# Mutations at the interface between a nanobody and NapD

The target is the chaperone NapD from Gammaproteobacteria.

Target sequence: MTEILHIASFIVRHREPGASALDDFLTGAPQMQCVARADGRSIVLCEGESETELMQAIDALQALQGVLGVSLVYHHAEPRDELLQEIEP

Starting nanobody, numbered sequentially along its chain: QVQLVETGGGLVQPGGSLKLSCAASGSKGIFNAMGWYRQAPGKQRELVATMLLGGPTLSEDSVKGRFTISRDNAKNTVYLQMNSLKPEDTAVYYCNAVRSSGGLKEYWGQGTQVTVSS

A model of the two together, with the target as the first chain:
Amino acid sequence: MTEILHIASFIVRHREPGASALDDFLTGAPQMQCVARADGRSIVLCEGESETELMQAIDALQALQGVLGVSLVYHHAEPRDELLQEIEP
Amino acid sequence: QVQLVETGGGLVQPGGSLKLSCAASGSKGIFNAMGWYRQAPGKQRELVATMLLGGPTLSEDSVKGRFTISRDNAKNTVYLQMNSLKPEDTAVYYCNAVRSSGGLKEYWGQGTQVTVSS
Repeated sequence: MTEILHIASFIVRHREPGASALDDFLTGAPQMQCVARADGRSIVLCEGESETELMQAIDALQALQGVLGVSLVYHHAEPRDELLQEIEP
Repeated sequence: QVQLVETGGGLVQPGGSLKLSCAASGSKGIFNAMGWYRQAPGKQRELVATMLLGGPTLSEDSVKGRFTISRDNAKNTVYLQMNSLKPEDTAVYYCNAVRSSGGLKEYWGQGTQVTVSS
């Protein structure tokens, strides 16, 4: 049985204090990672096993102090087995 | 396994242009984000620009209008066109790539020096 992995990118818009709240939150959320930040915007990549998990992530991010909004800017899903393939040496 | 190789750095006069390239090898998958960071002596590494799978970009305000990021996903390559270069752009520029592969993995190149000097 092939599991489907959902990969999403969010832009989190925030005030300056929101950056700290976001970083603290991400420390406890290994499925999410801030991959870029500039000028009150942070890009967060998220892995989830369902669209429900992605929506829960958006809700959690929107609830952080100093966060003004969260936009889903990219989402795709593919079989986990295909994601794990690596080019051998 | 995954290796990021930067090219295109060098010495240029103020107002000049350079184009950086970073090719990824050792991965079959397309990276969820590819971009550029820079670090000047005595300063922390900072984002320059990154491009997400699907096209969206993010860049520092200080480089908007002067630097353009682009990707060729078929070649697993990211580019940074740098125009109107200023002495404050002098730094080591690092390629960065992030991929989901049953965990979020981040990769860095070794860096290429860009020097803007009159």

All structures and outcomes here are computed rather than measured, and real binding may differ.

## CDR2 and CDR3 against the target's strands

According to the prediction, L58Y makes the binder worse at holding the target. Leu58, in CDR2, lies across the target's Ala36, Arg37, Ala38, Arg41 and Ile43. Tyrosine reaches only Ala36, and the binder's Asp61 loses its backbone hydrogen bond to the target's Asp39. The rigid ring probably fits this patch less well than a branched aliphatic chain.

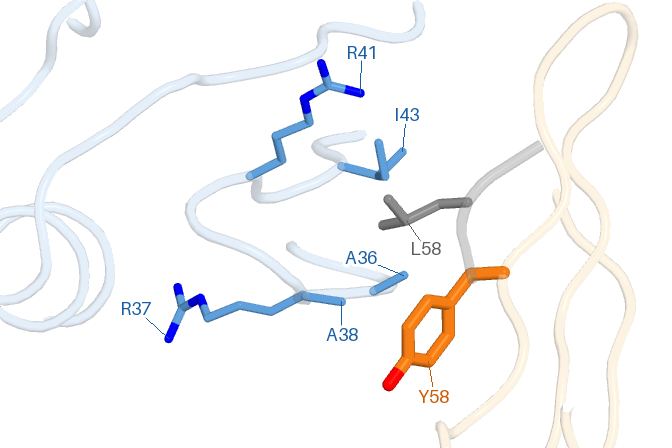
L58Y beside the target's Ala36, Arg37, Ala38, Arg41 and Ile43, with the old side chain gray, the new one orange and target residues blue. Here and below, any dashes link polar atoms that lie close in one sampled model; the text counts only contacts that most of the models share.

The CDR3 mutations S100E and L104N are together computed to destabilize binding. Ser100 hydrogen-bonds to the target's Glu47, whereas glutamate brings a like charge close to it. Asn104 gains a hydrogen bond to the target's Gln33 but gives up leucine's contacts with Met32, Leu45 and Glu47. Repulsion, lost packing or both may be responsible.

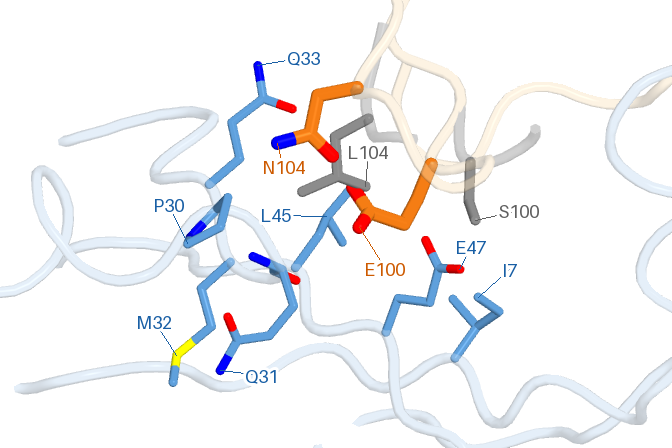
S100E and L104N with target residues including Ile7, Met32, Gln33, Leu45 and Glu47.

The L58W mutant is predicted to bind less strongly than the best design so far, still the starting nanobody. Tryptophan keeps most of leucine's contacts but misses the target's Arg37, and the binder's Asn32 shifts from the target's Leu45 to Ile7. Extra bulk apparently does not improve the fit.

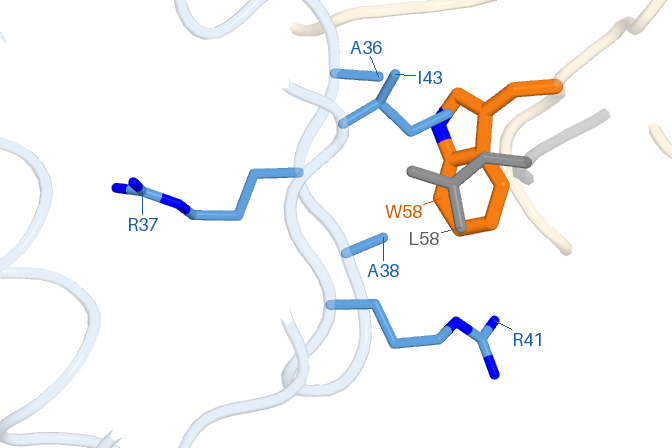
L58W with the target's Ala36, Arg37, Ala38, Arg41 and Ile43.

Per the model, L58N probably lowers affinity. The mutant cannot be placed reliably on the target, so its contacts are unknown. A short polar amide is plausibly a poor substitute for leucine against the target's Ala36 and Ile43.

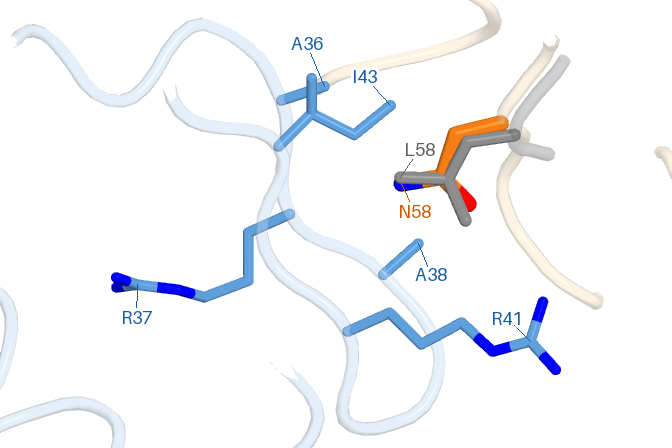
L58N with the target's Ala36, Arg37, Ala38, Arg41 and Ile43.

## The rim of the interface

Introduced into CDR1, K28Y leaves the predicted affinity about the same and is not kept. Lys28 rests against the target's Ile87 and tyrosine against Gln85, apparently an even trade.

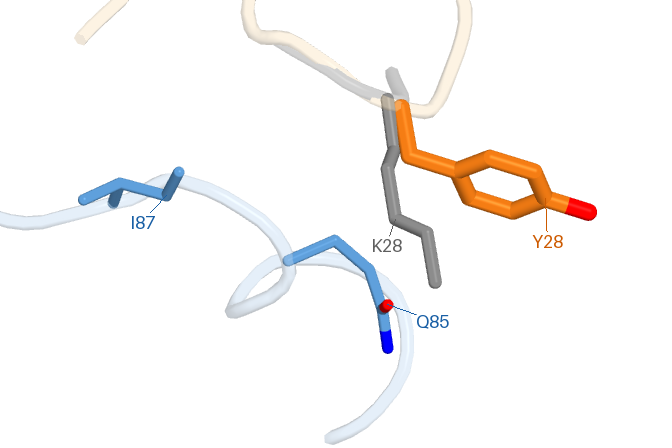
K28Y with the target's Gln85 and Ile87.

The CDR2 pair G54L and S59H is predicted to harm binding. Position 54 only grazes the target's Tyr74 with either residue, while histidine stays marginally near Ala38 and loses serine's faint contact with Asp39. These small differences do not explain the result.

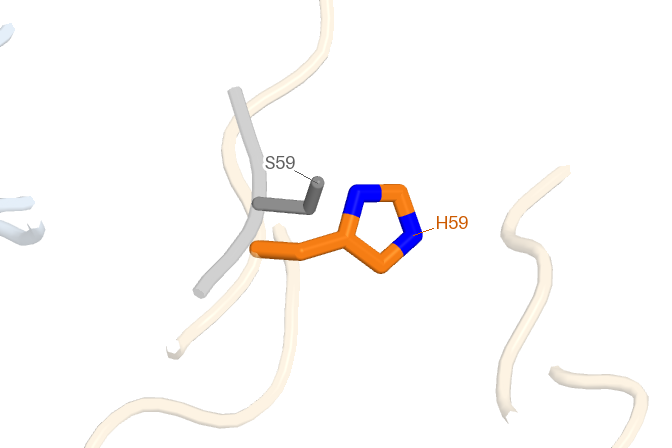
S59H, with no target residue close enough to be drawn.

With L52I, G102L and E106Q, the modelled binder is no better or worse at holding the target, and none is retained. In CDR2, Ile52 preserves leucine's contact with the target's Ile43. In CDR3, Leu102 reaches Arg80 and Leu84 on the target's helix, and position 106 stays at the fringe of the target's Gln33. The added packing brings no net gain in this combination.

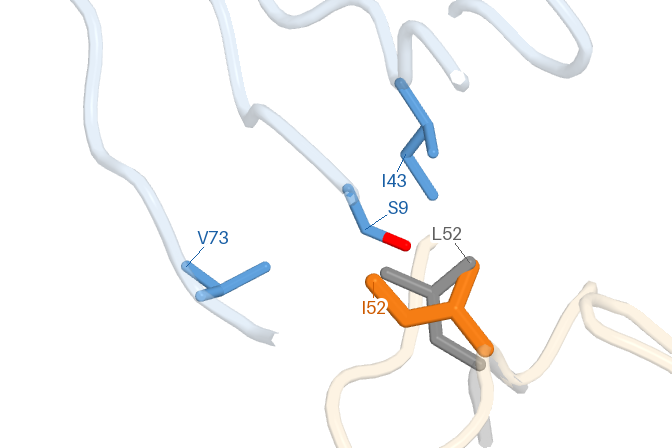
L52I with the target's Ser9, Ile43 and Val73.

For P56A, the computed effect on binding is stabilizing, and this mutant becomes the best design so far. Pro56 in CDR2 scarcely reaches the target's Val73, whereas alanine sits against it. Removing proline's ring may free the backbone to bring a methyl group onto this hydrophobic residue.

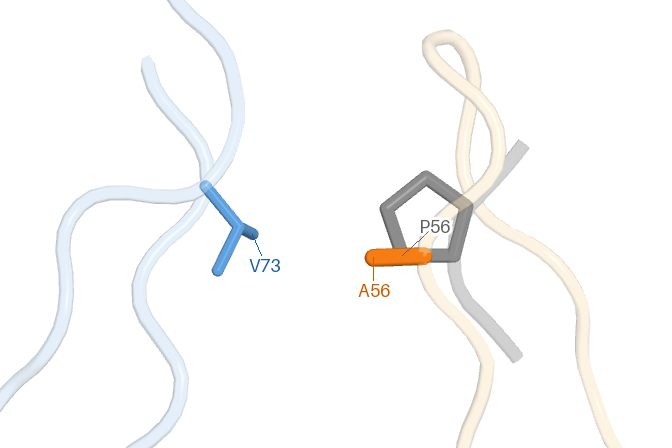
P56A with the target's Val73.

## The CDR loops across the strands and helix

Adding L53I and L58F gives a mutant expected to bind less strongly than the best design so far. Ile53 still touches the target's Tyr74, and Phe58 covers the same patch as leucine. The contacts do not account for the decline, although it echoes the other aromatic residues at position 58.

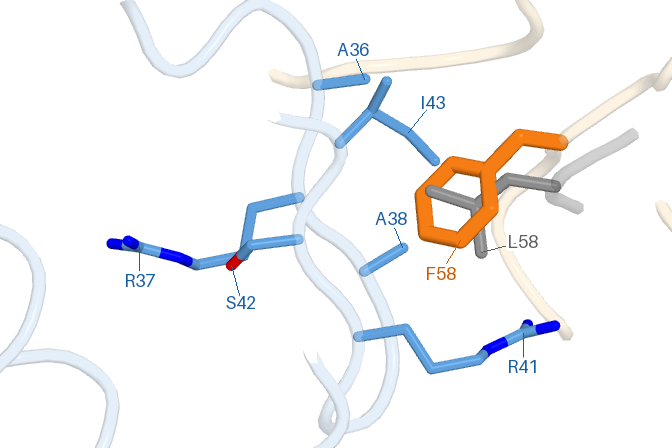
L58F with target residues including Ala36, Arg37, Ala38, Arg41 and Ile43.

Per the model, G29R with L104I probably boosts affinity, and both are carried forward. Gly29 in CDR1 has no stable contact, while arginine forms salt bridges with the target's Glu78 and Glu86 and lies along Glu86. Ile104 retains leucine's contacts with the target's Gln33 and Leu45, and the binder's Ser59 gains a backbone hydrogen bond to the target's Arg41. A long cationic side chain suits the acidic patch, but neither mutation is tested alone.

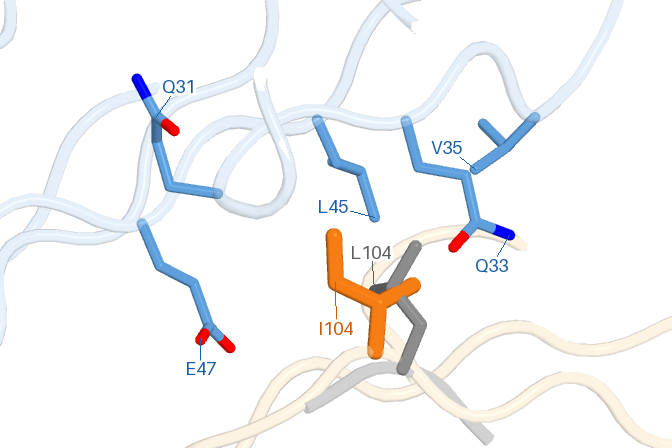
L104I with the target's Gln31, Gln33, Val35, Leu45 and Glu47.

Introduced together, A56V and G103N roughly conserve the predicted affinity and are not kept. Val56 only brushes the target's Ile11 and Val73, despite being larger than alanine. Asn103 preserves glycine's hydrogen bond to the target's Glu47, which comes from the backbone and needs no particular side chain.

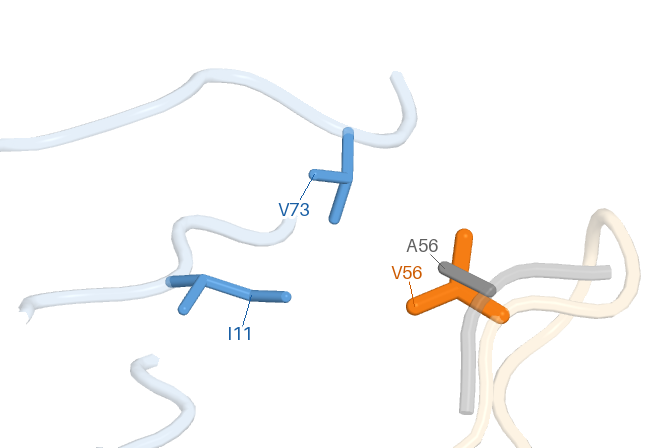
A56V with the target's Ile11 and Val73.

The combination of R29F, V98I and S101Q makes little difference to modelled binding, and the best design so far stands. Phe29 loses the salt bridges but still lies against the target's Glu86. In CDR3, Ile98 keeps the contacts with the target's Val35 and Leu45, and Gln101 those with Glu47 and Leu83. Packing at position 29 may therefore matter as much as charge, unless the other mutations mask a loss.

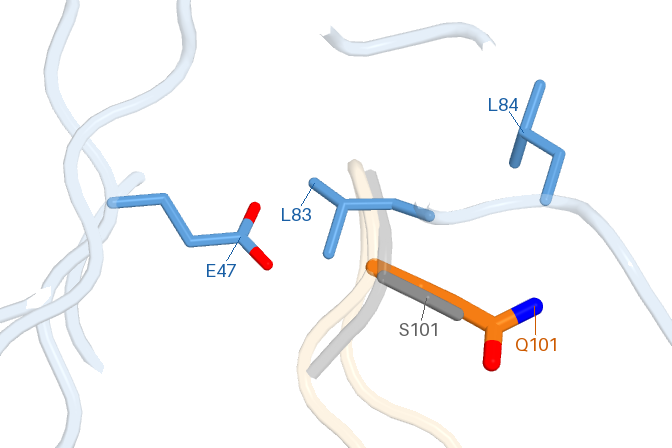
S101Q with the target's Glu47, Leu83 and Leu84.

According to the prediction, S27T, L58F and G103S together loosen the binder's hold. Thr27 in CDR1 loses serine's hydrogen bond to the target's Glu86, and the binder's Ala56 slips off the target's Val73. Phe58 and Ser103 keep their predecessors' contacts. Phenylalanine at 58 again accompanies a decline, but its share is unresolved.

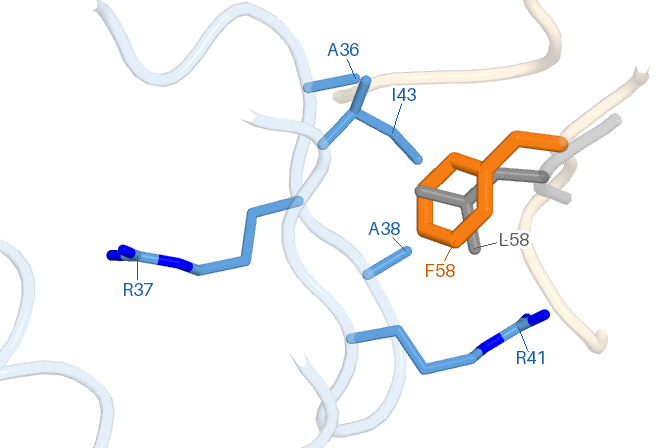
L58F with the target's Ala36, Arg37, Ala38, Arg41 and Ile43.

## CDR1 and CDR3 around Glu47 and the target's helix

The CDR3 mutations S100A, S101G and G102D are jointly computed to stabilize binding, and all join the best design so far. Ala100 keeps the target's Ile7 but drops serine's hydrogen bond to Glu47. Gly101 retains its backbone bond to Glu47 while leaving Leu83. Asp102 exchanges a backbone bond to Glu47 for contact with the target's Ile87, which the binder's Arg29 and Arg99 now also touch. The smaller residues may let the loop settle against the helix, though no mutation can be credited individually.

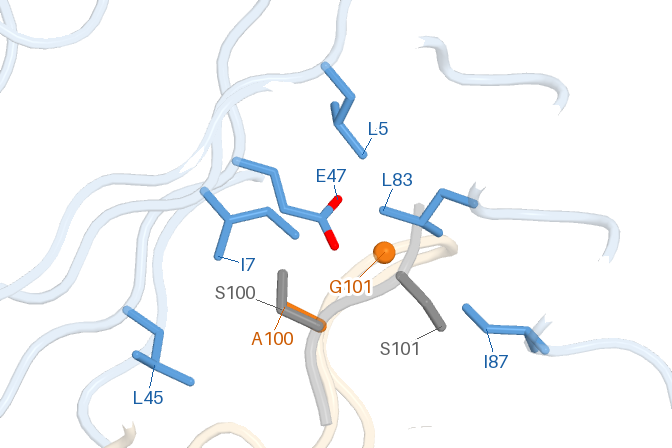
S101G and S100A with the target's Leu5, Ile7, Leu45, Glu47, Leu83 and Ile87.

The mutant carrying R29N, L53Y and R99E is expected to bind far less strongly than the best design so far. Asn29 loses arginine's salt bridges and helix contacts, and both Glu99 and the binder's Asp102 come away from the target's Ile87. Tyr53 still meets the target's Tyr74. Removing both arginines and adding a negative charge near an acidic surface probably undoes the grip on the helix.

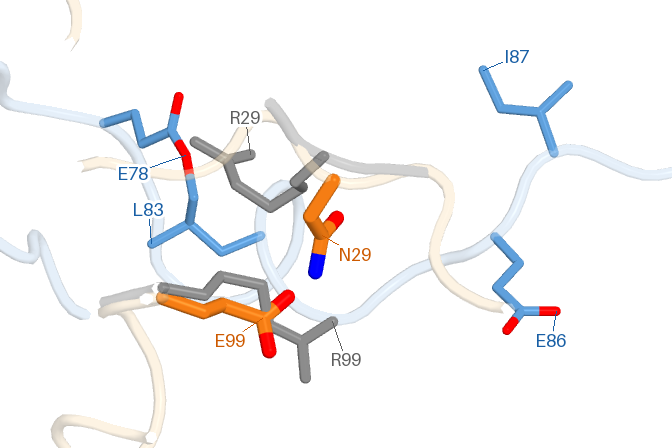
R29N and R99E with the target's Glu78, Leu83, Glu86 and Ile87.

Per the model, R99P alone sharply lowers affinity. Proline loses arginine's contact with the target's Ile87 and only skims Glu47. The binder's Arg29 also loses its salt bridge to the target's Glu78 and its contacts with Leu83 and Ile87. Arg99 thus seems to support the surrounding interface, although proline's backbone constraint could itself distort CDR3.

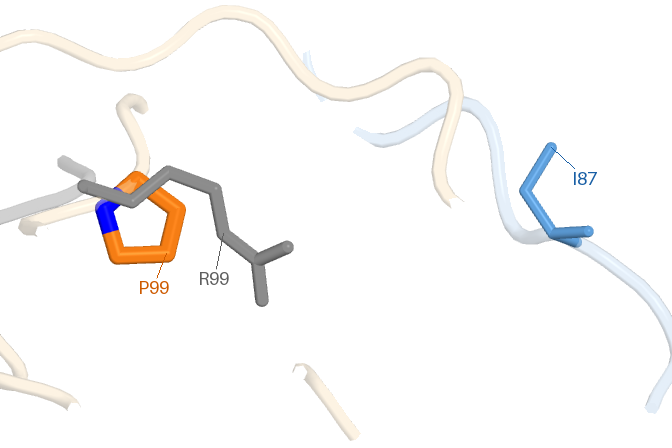
R99P with the target's Ile87.

Introduced into the binder, K28R leaves the computed affinity essentially unchanged and is not adopted. Lysine now only grazes the target's Glu86, and arginine reaches Pro89. As with tyrosine, a different peripheral contact seems to count for little.

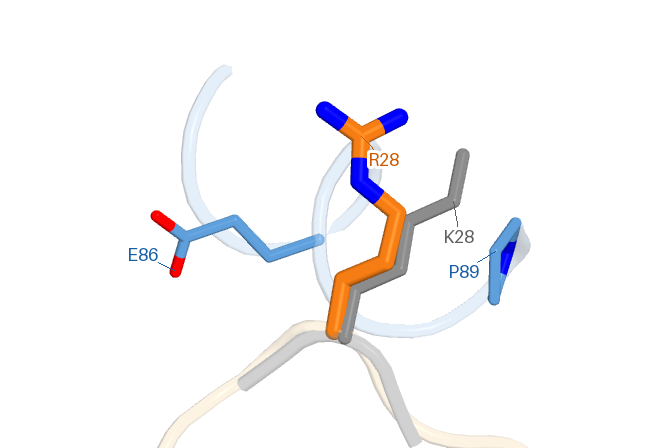
K28R with the target's Glu86 and Pro89.

The set R29G, A33V and E106Q is predicted to be harmful for binding. Val33 in CDR1 gains contact with the target's Leu45, and Gln106 hydrogen-bonds to its Gln33. Gly29, however, loses all of arginine's interactions, and the binder's Arg99 and Asp102 leave the target's Ile87. The losses along the helix probably outweigh the gains on the strands.

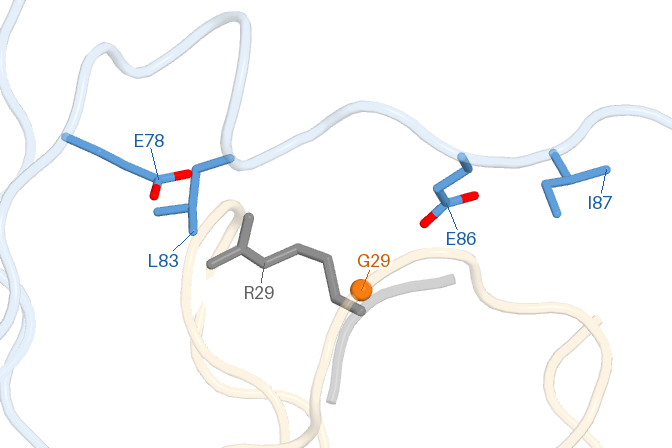
R29G with the target's Glu78, Leu83, Glu86 and Ile87.

## What the predictions favor against NapD

The best design overall carries G29R, P56A, S100A, S101G, G102D and L104I. It is predicted to bind far better than the starting nanobody, and its interface is modelled with confidence.

Final sequence: QVQLVETGGGLVQPGGSLKLSCAASGSKRIFNAMGWYRQAPGKQRELVATMLLGGATLSEDSVKGRFTISRDNAKNTVYLQMNSLKPEDTAVYYCNAVRAGDGIKEYWGQGTQVTVSS

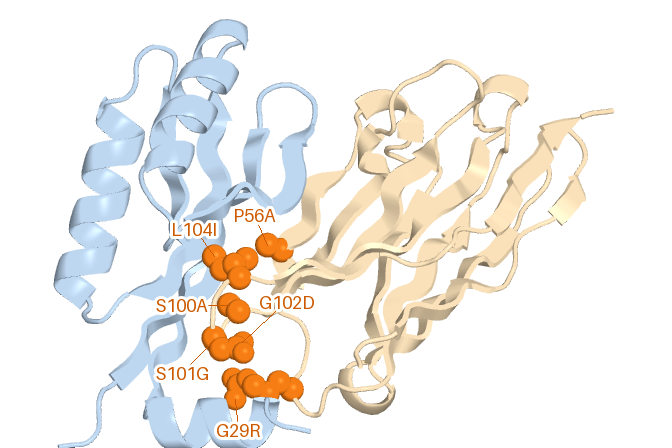
The final complex, with the target pale blue, the binder pale orange and side chains that differ from the start as orange spheres.

Along the target's strands, the predictions favor aliphatic binder residues of modest size: leucine at 58 over Ala36 and Ile43, alanine at 56 against Val73, and valine or isoleucine at 98 and leucine or isoleucine at 104 around Leu45. The target's Glu47 is served by CDR3 backbone hydrogen bonds, with Ala100, Gly101 and Asp102 favored as a set.

At the target's helix, they favor arginine at binder position 99 against Ile87, and a large residue at 29. Arginine there also pairs with the target's Glu78 and Glu86, though phenylalanine is tolerated in one combination. Binder position 28 accepts varied side chains.

The clearest predicted liabilities in the binder are tyrosine, tryptophan or asparagine at 58 and proline at 99. Phenylalanine at 58, glutamate at 99 or 100, asparagine at 104, and glycine or asparagine at 29 also look best avoided, although that evidence comes only from combined mutations.